The nanobody covered a mostly helical surface of a phosphoribosyltransferase domain-containing protein from Eubacteriales, where exposed phenylalanines lay among charged side chains. All structures and effects on binding described here were computed, not measured.

Target: MKICPFCNEDFDGAMPYCSSCGANIEIIKKTFYVDGFDELHSIVYYNDFFREHLFNYKFGMQKKYLSALAYLYEEEIKNIMQSEKIDYITSVPMNTEKLRKKGFDHMGEILKIISKDMGIKIYTYEKLQKRDMHKLSFPERANMKNIFKKSADASGNVLIIDDIITTGTTMKDSARVMKDAGFEKIFGLILCSRR

Starting nanobody: QVQLQESGGGLVQAGGSLRLSCAASEHTSSIGVVGWFRQAPGKEREFVAAIRLSDGFRYYADSVKGRFTISRDNAKRTQYLQMSSLKPEDTAVYYCAALKKNPDGSLSEYWNYWGQGTQVTVSS

Here is the predicted structure of the unmutated complex.
Amino acid sequence: MKICPFCNEDFDGAMPYCSSCGANIEIIKKTFYVDGFDELHSIVYYNDFFREHLFNYKFGMQKKYLSALAYLYEEEIKNIMQSEKIDYITSVPMNTEKLRKKGFDHMGEILKIISKDMGIKIYTYEKLQKRDMHKLSFPERANMKNIFKKSADASGNVLIIDDIITTGTTMKDSARVMKDAGFEKIFGLILCSRR
Amino acid sequence: QVQLQESGGGLVQAGGSLRLSCAASEHTSSIGVVGWFRQAPGKEREFVAAIRLSDGFRYYADSVKGRFTISRDNAKRTQYLQMSSLKPEDTAVYYCAALKKNPDGSLSEYWNYWGQGTQVTVSS
């Protein structure tokens, strides 16, 4: 007997959620072709169900969702790995000062589960701090789109995960940093997308 | 800068009701979501409820769903938490909170503004 993280009711089965709640998960498996990515995929439609539960996870800090959310990513990662090698997985980092105050890195918690379950190494990178802007060269300041910086050089293929894509700015800059680090192919996987 | 002020806390018997209020010092387009957290002694702060200002969509923690109702009066810049069927485990300090909306329309990555809290005690 398991407890469904979405409805809190008892259920039986192999899935990390009950079949009734599973019926609200609209798998779309949409592929996007975006500068900086060799492939970028989304998993599910951003409907009212996911709007509620992703909010509760991210902003309500409710860890009960972890295995169900990780499962959705893991199934798509398995699909990618049928034809591609993924050497590293990473996620868009939070500002270090603000993470310390929040105490909850919602993508980092999912990333840890995926890494453990699938044996994929974690790559990390950093968000530029506002104080670092003063140290930028004139060309860098004129291009104020740089949000992140690499932490180390690397090789092989990397998968960047995120929860929702809105403007794509953070994903595009993440891809730039992965190229700067030396990754050969850059894949992206977004939990939810619209249309 | 937004300042949040809670009121309405107190002592109540199990099965009873209370209404909490949270007023904001100013109404700006920079607030996207308002809500409530609570913290019992020796426990981590937990989410209770939230309401998105753009469309009124409401979010609830499972432990309060069906018993608590969040609402908002935009003209008064006030949100309310109507608590019914109260249990001893609802005893906590209740904090009002707000999520900022960035100029591009996205929400801040964390709750930006917090009240000082109001005590709710539910006796058995």

Numbering is sequential along each chain, with no antibody scheme applied. At the start, the binder's V33, F47, A50, Y59, L99, L107 and W111 gathered around target F55 and F59. CDR2 faced target R51 and E52, while CDR3 reached target K98 and K102. Each mutant was made from, and compared with, the best design so far, called the working design.

## Mutant 1: W111V

W111V, in CDR3, made predicted binding far weaker. The tryptophan had rested against target F55 and F59 and hydrogen-bonded to the F59 backbone. With valine, no reliable pose emerged, probably because it offered neither the broad ring nor a side-chain hydrogen-bond donor.

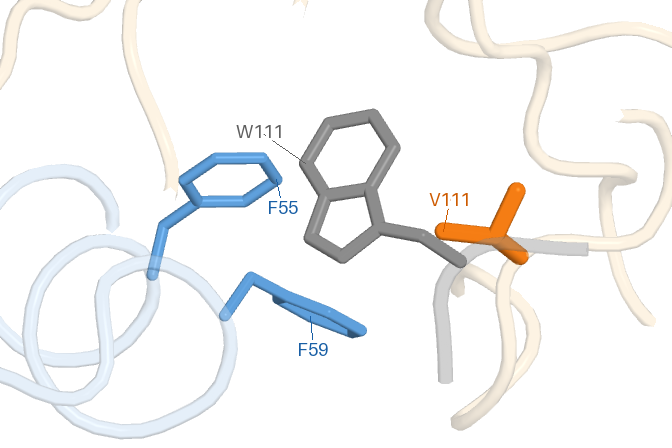
W111V beside target F55 and F59, with the old side chain gray, the new one orange and target residues blue. The close-ups each come from a single predicted structure, whose polar contacts are dashed; the text counts only contacts that most of the models share.

## Mutant 2: V33M

Computed binding went down with V33M in CDR1. Methionine touched target F55 as valine had, but the pose moved. Binder F37 gained target M61, while binder R52, F57 and Y59 lost packing against target R51 and E52. The longer side chain may have pushed CDR2 out of place.

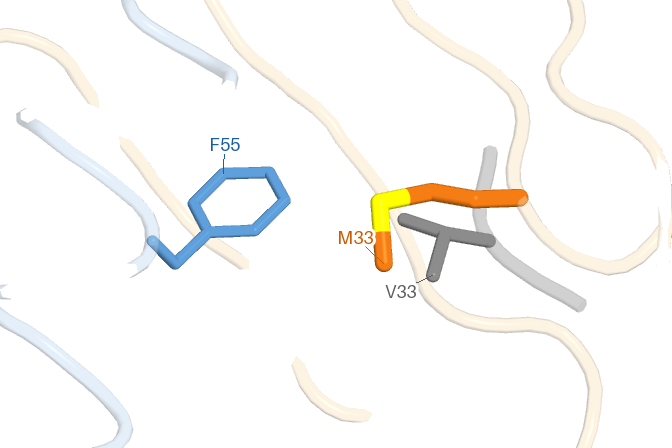
V33M beside target F55.

## Mutant 3: F57K and W111I

F57K in CDR2, together with W111I, ranked far worse. Binder F57 had lain against target E52, and W111 against the two phenylalanines; now the nanobody could not be placed with confidence. The resemblance to W111V pointed to the missing tryptophan, though the lysine may have contributed.

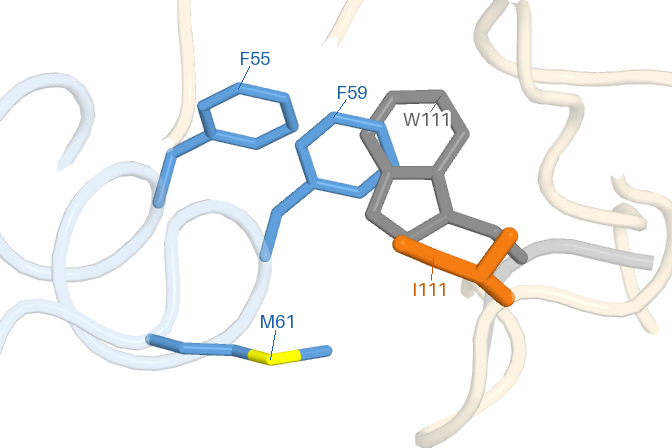
W111I with target F55, F59 and M61.

## Mutant 4: R52E and L107Y

With R52E in CDR2 and L107Y in CDR3, predicted binding was far stronger. Binder R52 had pressed against target R51, putting two positive charges together, whereas glutamate formed a salt bridge with it. Tyrosine kept the leucine's contact with target F59. Binder Y59 also gained a hydrogen bond to target R51, and framework F37 reached target M61.

Turning repulsion into attraction seemed the likeliest explanation, but neither mutation was tested alone. Both were carried into the new working design.

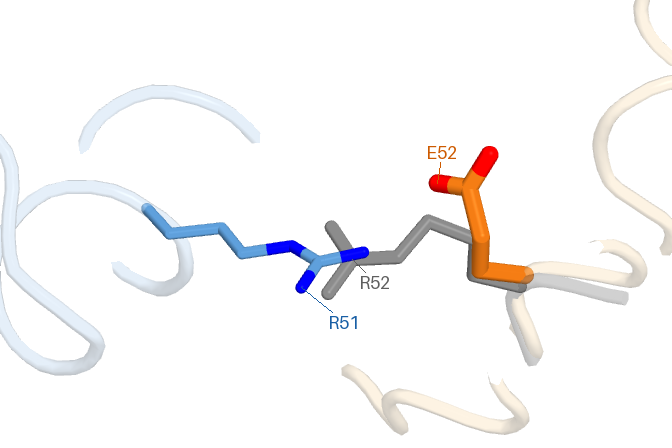
R52E beside target R51.

## Mutant 5: F57L and L99R

The pairing of F57L with L99R in CDR3 came out far behind in the prediction. In the working design, binder F57 spanned target D48, R51 and E52, and binder L99 sat against target F59. The mutant gave no dependable pose. A charge beside the aromatic patch may have been costly, but the two effects could not be separated.

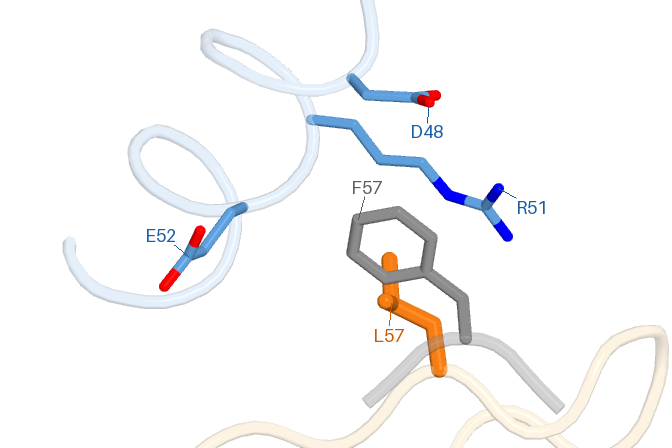
F57L with target D48, R51 and E52.

## Mutant 6: L99Y and Y110G

Computed binding fell sharply with L99Y and Y110G, both in CDR3. Binder Y99 still met target F59. Binder Y110, however, had lain along target K98, K101 and K102, and glycine only grazed K98. Binder E109 gained a hydrogen bond to the target's N95 backbone, while F37 lost target M61. Lost packing, a looser loop or extra bulk at 99 could each have mattered.

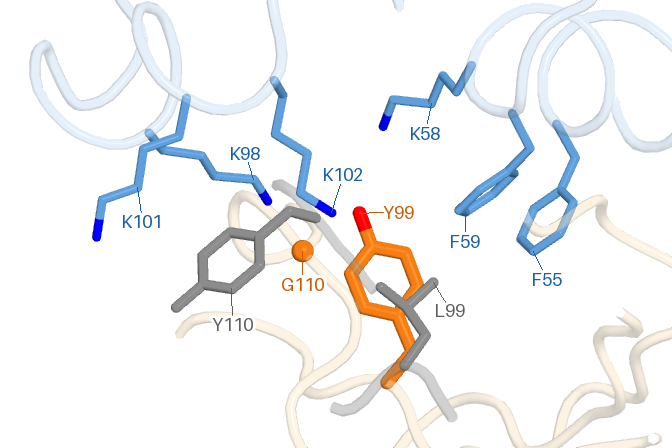
Y110G and L99Y, with target residues including F59, K98, K101 and K102.

## Mutant 7: E109D

E109D in CDR3 left predicted binding about the same. Glutamate had leaned on target M94; the shorter aspartate instead made a salt bridge with target K127 and a backbone hydrogen bond to target K102. Binder Y110 lost target K101. Gains and losses apparently cancelled, and glutamate stayed.

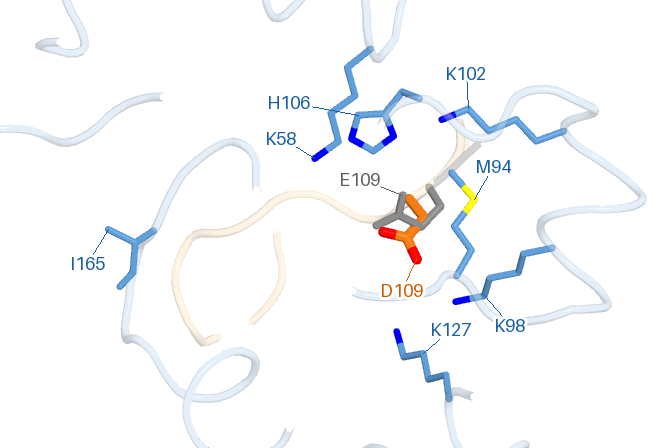
E109D among target residues including M94, K102 and K127.

## Mutant 8: Y110H

Y110H ranked about level with the working design. Of the three target lysines that tyrosine touched, histidine kept only K98. Packing on K101 and K102 therefore seemed dispensable, at least with a ring still present. The mutation was not kept.

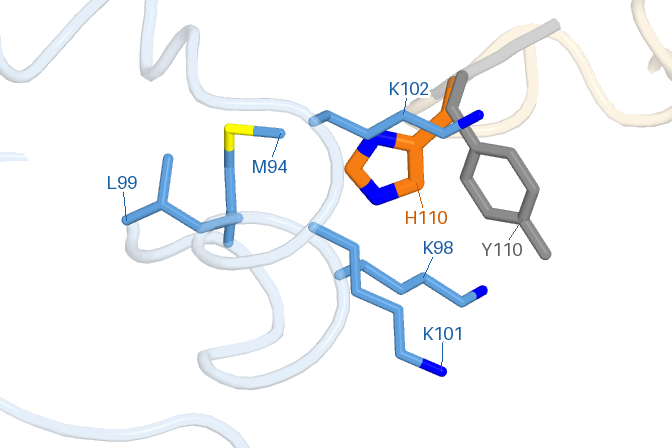
Y110H near target K98, K101 and K102.

## Mutant 9: F57E

Computed binding hardly changed with F57E. Glutamate retained target R51 but gave up the phenylalanine's contacts with target D48 and E52. Binder Y59 lost its packing on R51, and Y60 its backbone hydrogen bond to target N56. A negative charge near the arginine may have compensated, although no salt bridge appeared. Phenylalanine remained.

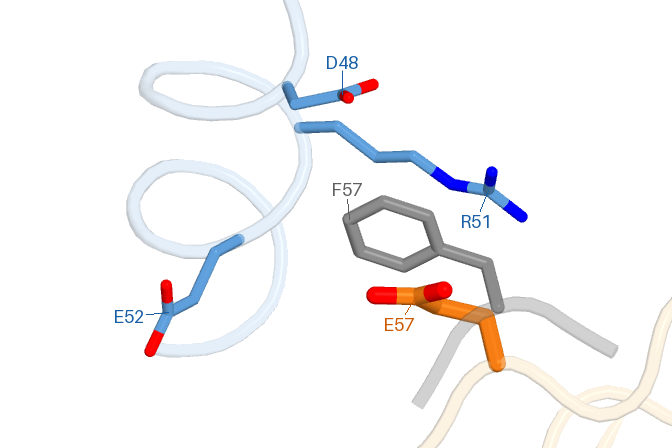
F57E beside target D48, R51 and E52.

## Mutant 10: F57I and S108N

Combining F57I with S108N in CDR3 was expected to hurt binding. Isoleucine held only R51 of the phenylalanine's three target partners, and asparagine, like serine, merely brushed target F59. Hydrogen bonds from binder Y59 to target R51 and binder Y60 to target N56 disappeared. F57E had tolerated similar losses, so the contacts did not fully explain the drop.

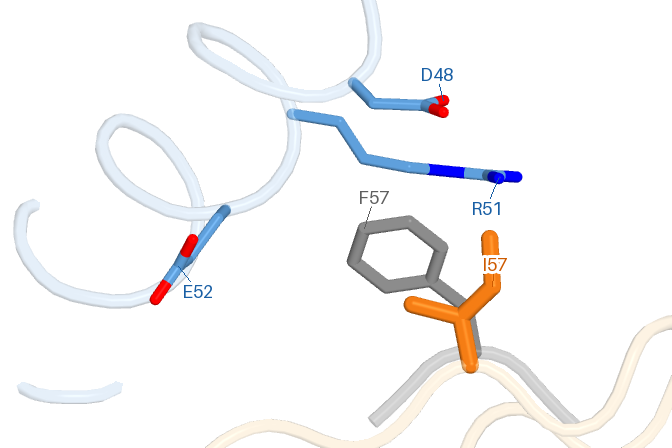
F57I with target D48, R51 and E52.

## Mutant 11: F57Y

F57Y made no real difference in the prediction and was not adopted. Tyrosine lay against target R51 without reaching target D48 or E52, suggesting that those two contacts contributed little.

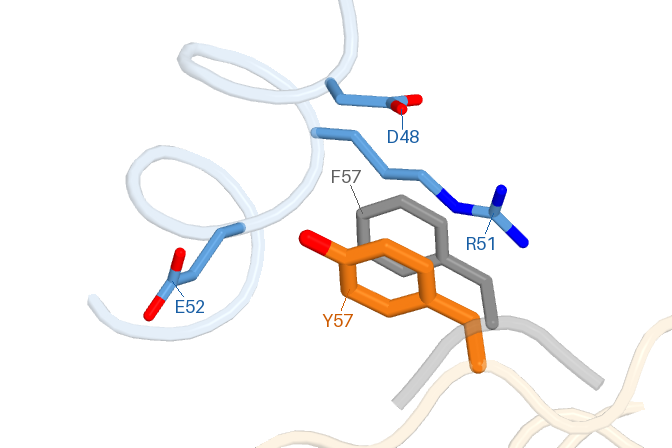
F57Y near target D48, R51 and E52.

## Mutant 12: F57K and L99R

Predicted binding was weaker when F57K accompanied L99R. Lysine kept only target R51, while arginine touched target F59 as leucine had. Binder Y59 lost packing on target R51, Y60 its bond to target N56, and Y110 its contact with target K101. Either new positive charge might have been unwelcome, one beside an arginine and the other at the hydrophobic patch.

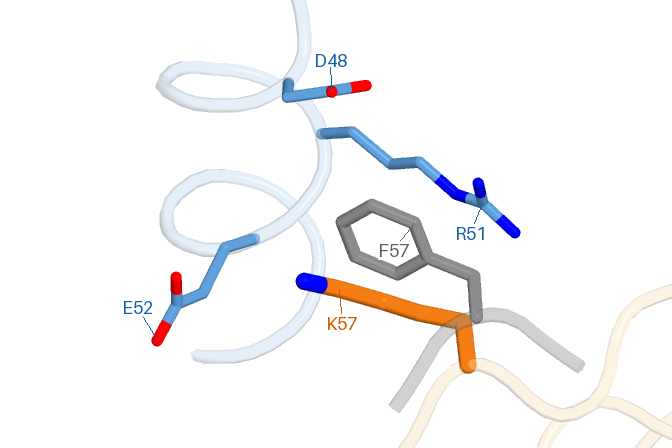
F57K alongside target D48, R51 and E52.

## Mutant 13: F57W

With F57W, computed binding held roughly steady. Tryptophan covered target D48 and R51 but not target E52, and the links from binder Y60 to target N56 and Y110 to target K101 were lost. A larger ring seemed to add nothing, so the working design stood.

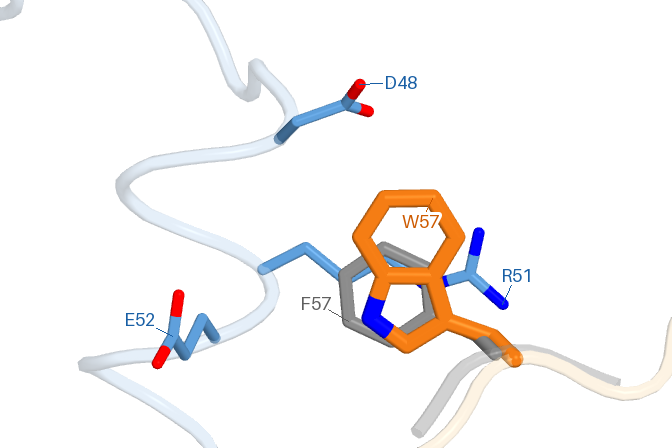
F57W next to target D48, R51 and E52.

## Mutant 14: Y59R and L99Y

Y59R in CDR2, paired with L99Y, ranked worse. Binder Y59 had packed against target R51, E52 and F55 and hydrogen-bonded to R51. Arginine kept the latter two and formed a salt bridge with target E52, but left R51. Binder Y99 touched target K58 as well as F59.

The pose shifted: binder V33 gained target F59, F57 traded target D48 for F55, and E109 paired with target K127, while binder F47 left target F55 and Y60 left target N56. The new salt bridges apparently did not offset the rearrangement, which either mutation could have caused.

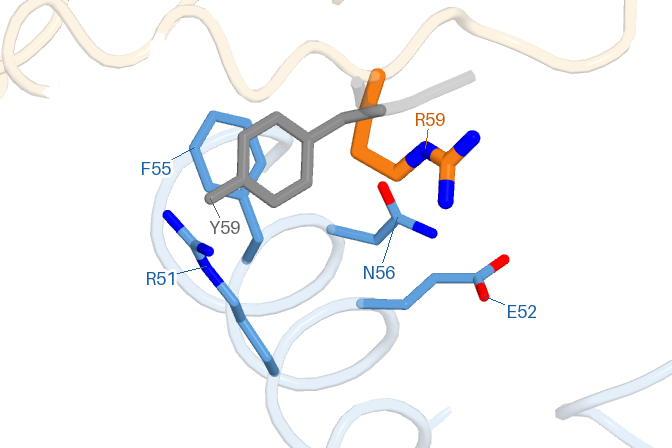
Y59R with target R51, E52, F55 and N56.

## Mutant 15: N112D

N112D in CDR3 came out ahead in the prediction. Asparagine had no stable partner, whereas aspartate formed a salt bridge with target K98. Binder Y110 released that lysine and S108 hydrogen-bonded to it; binder D104 gained a hydrogen bond to target T166, and Y107 reached target F55. The added charge probably helped settle the loop without sacrificing core packing, and it was kept.

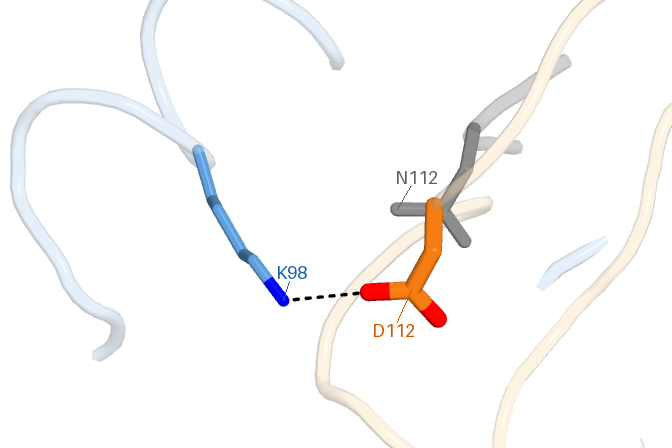
N112D beside target K98.

## What the target wants

The best design carried R52E, L107Y and N112D. It ranked far better than the start, with a confidently predicted interface.

Final nanobody: QVQLQESGGGLVQAGGSLRLSCAASEHTSSIGVVGWFRQAPGKEREFVAAIELSDGFRYYADSVKGRFTISRDNAKRTQYLQMSSLKPEDTAVYYCAALKKNPDGSYSEYWDYWGQGTQVTVSS

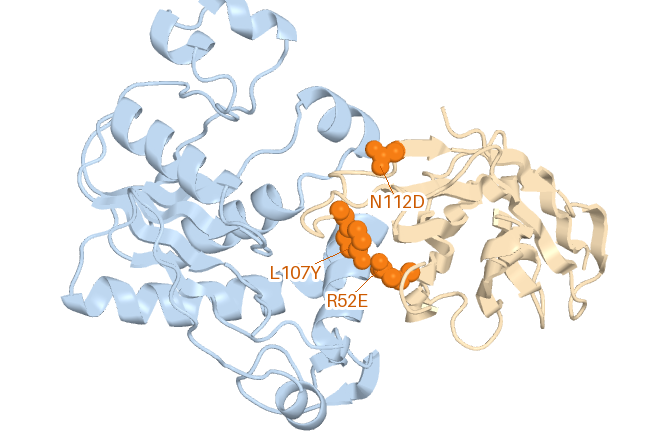
The final complex, with the target pale blue, the binder pale orange and side chains that differ from the start as orange spheres.

The predictions favored a hydrophobic, largely aromatic cover for target F55 and F59: tryptophan at binder 111, a compact valine at 33, leucine at 99 and tyrosines at 59 and 107, supported by F47 and A50. Around it, they favored acidic side chains facing the target's basic ones, with glutamate at binder 52 for R51 and aspartate at 112 for K98. Binder D55, D62, K65 and E109 completed the modelled salt bridges, to target R51, K64, E52 and K127 respectively.

Binder position 57 tolerated other aromatics or glutamate, 109 either acid, and 110 histidine, all without predicted gain. The predictions argued against replacing W111 with a smaller aliphatic residue, lengthening V33, or putting positive charge against target R51. Arginine or tyrosine at binder 99 and glycine at 110 also looked risky, though each was tested only alongside another mutation.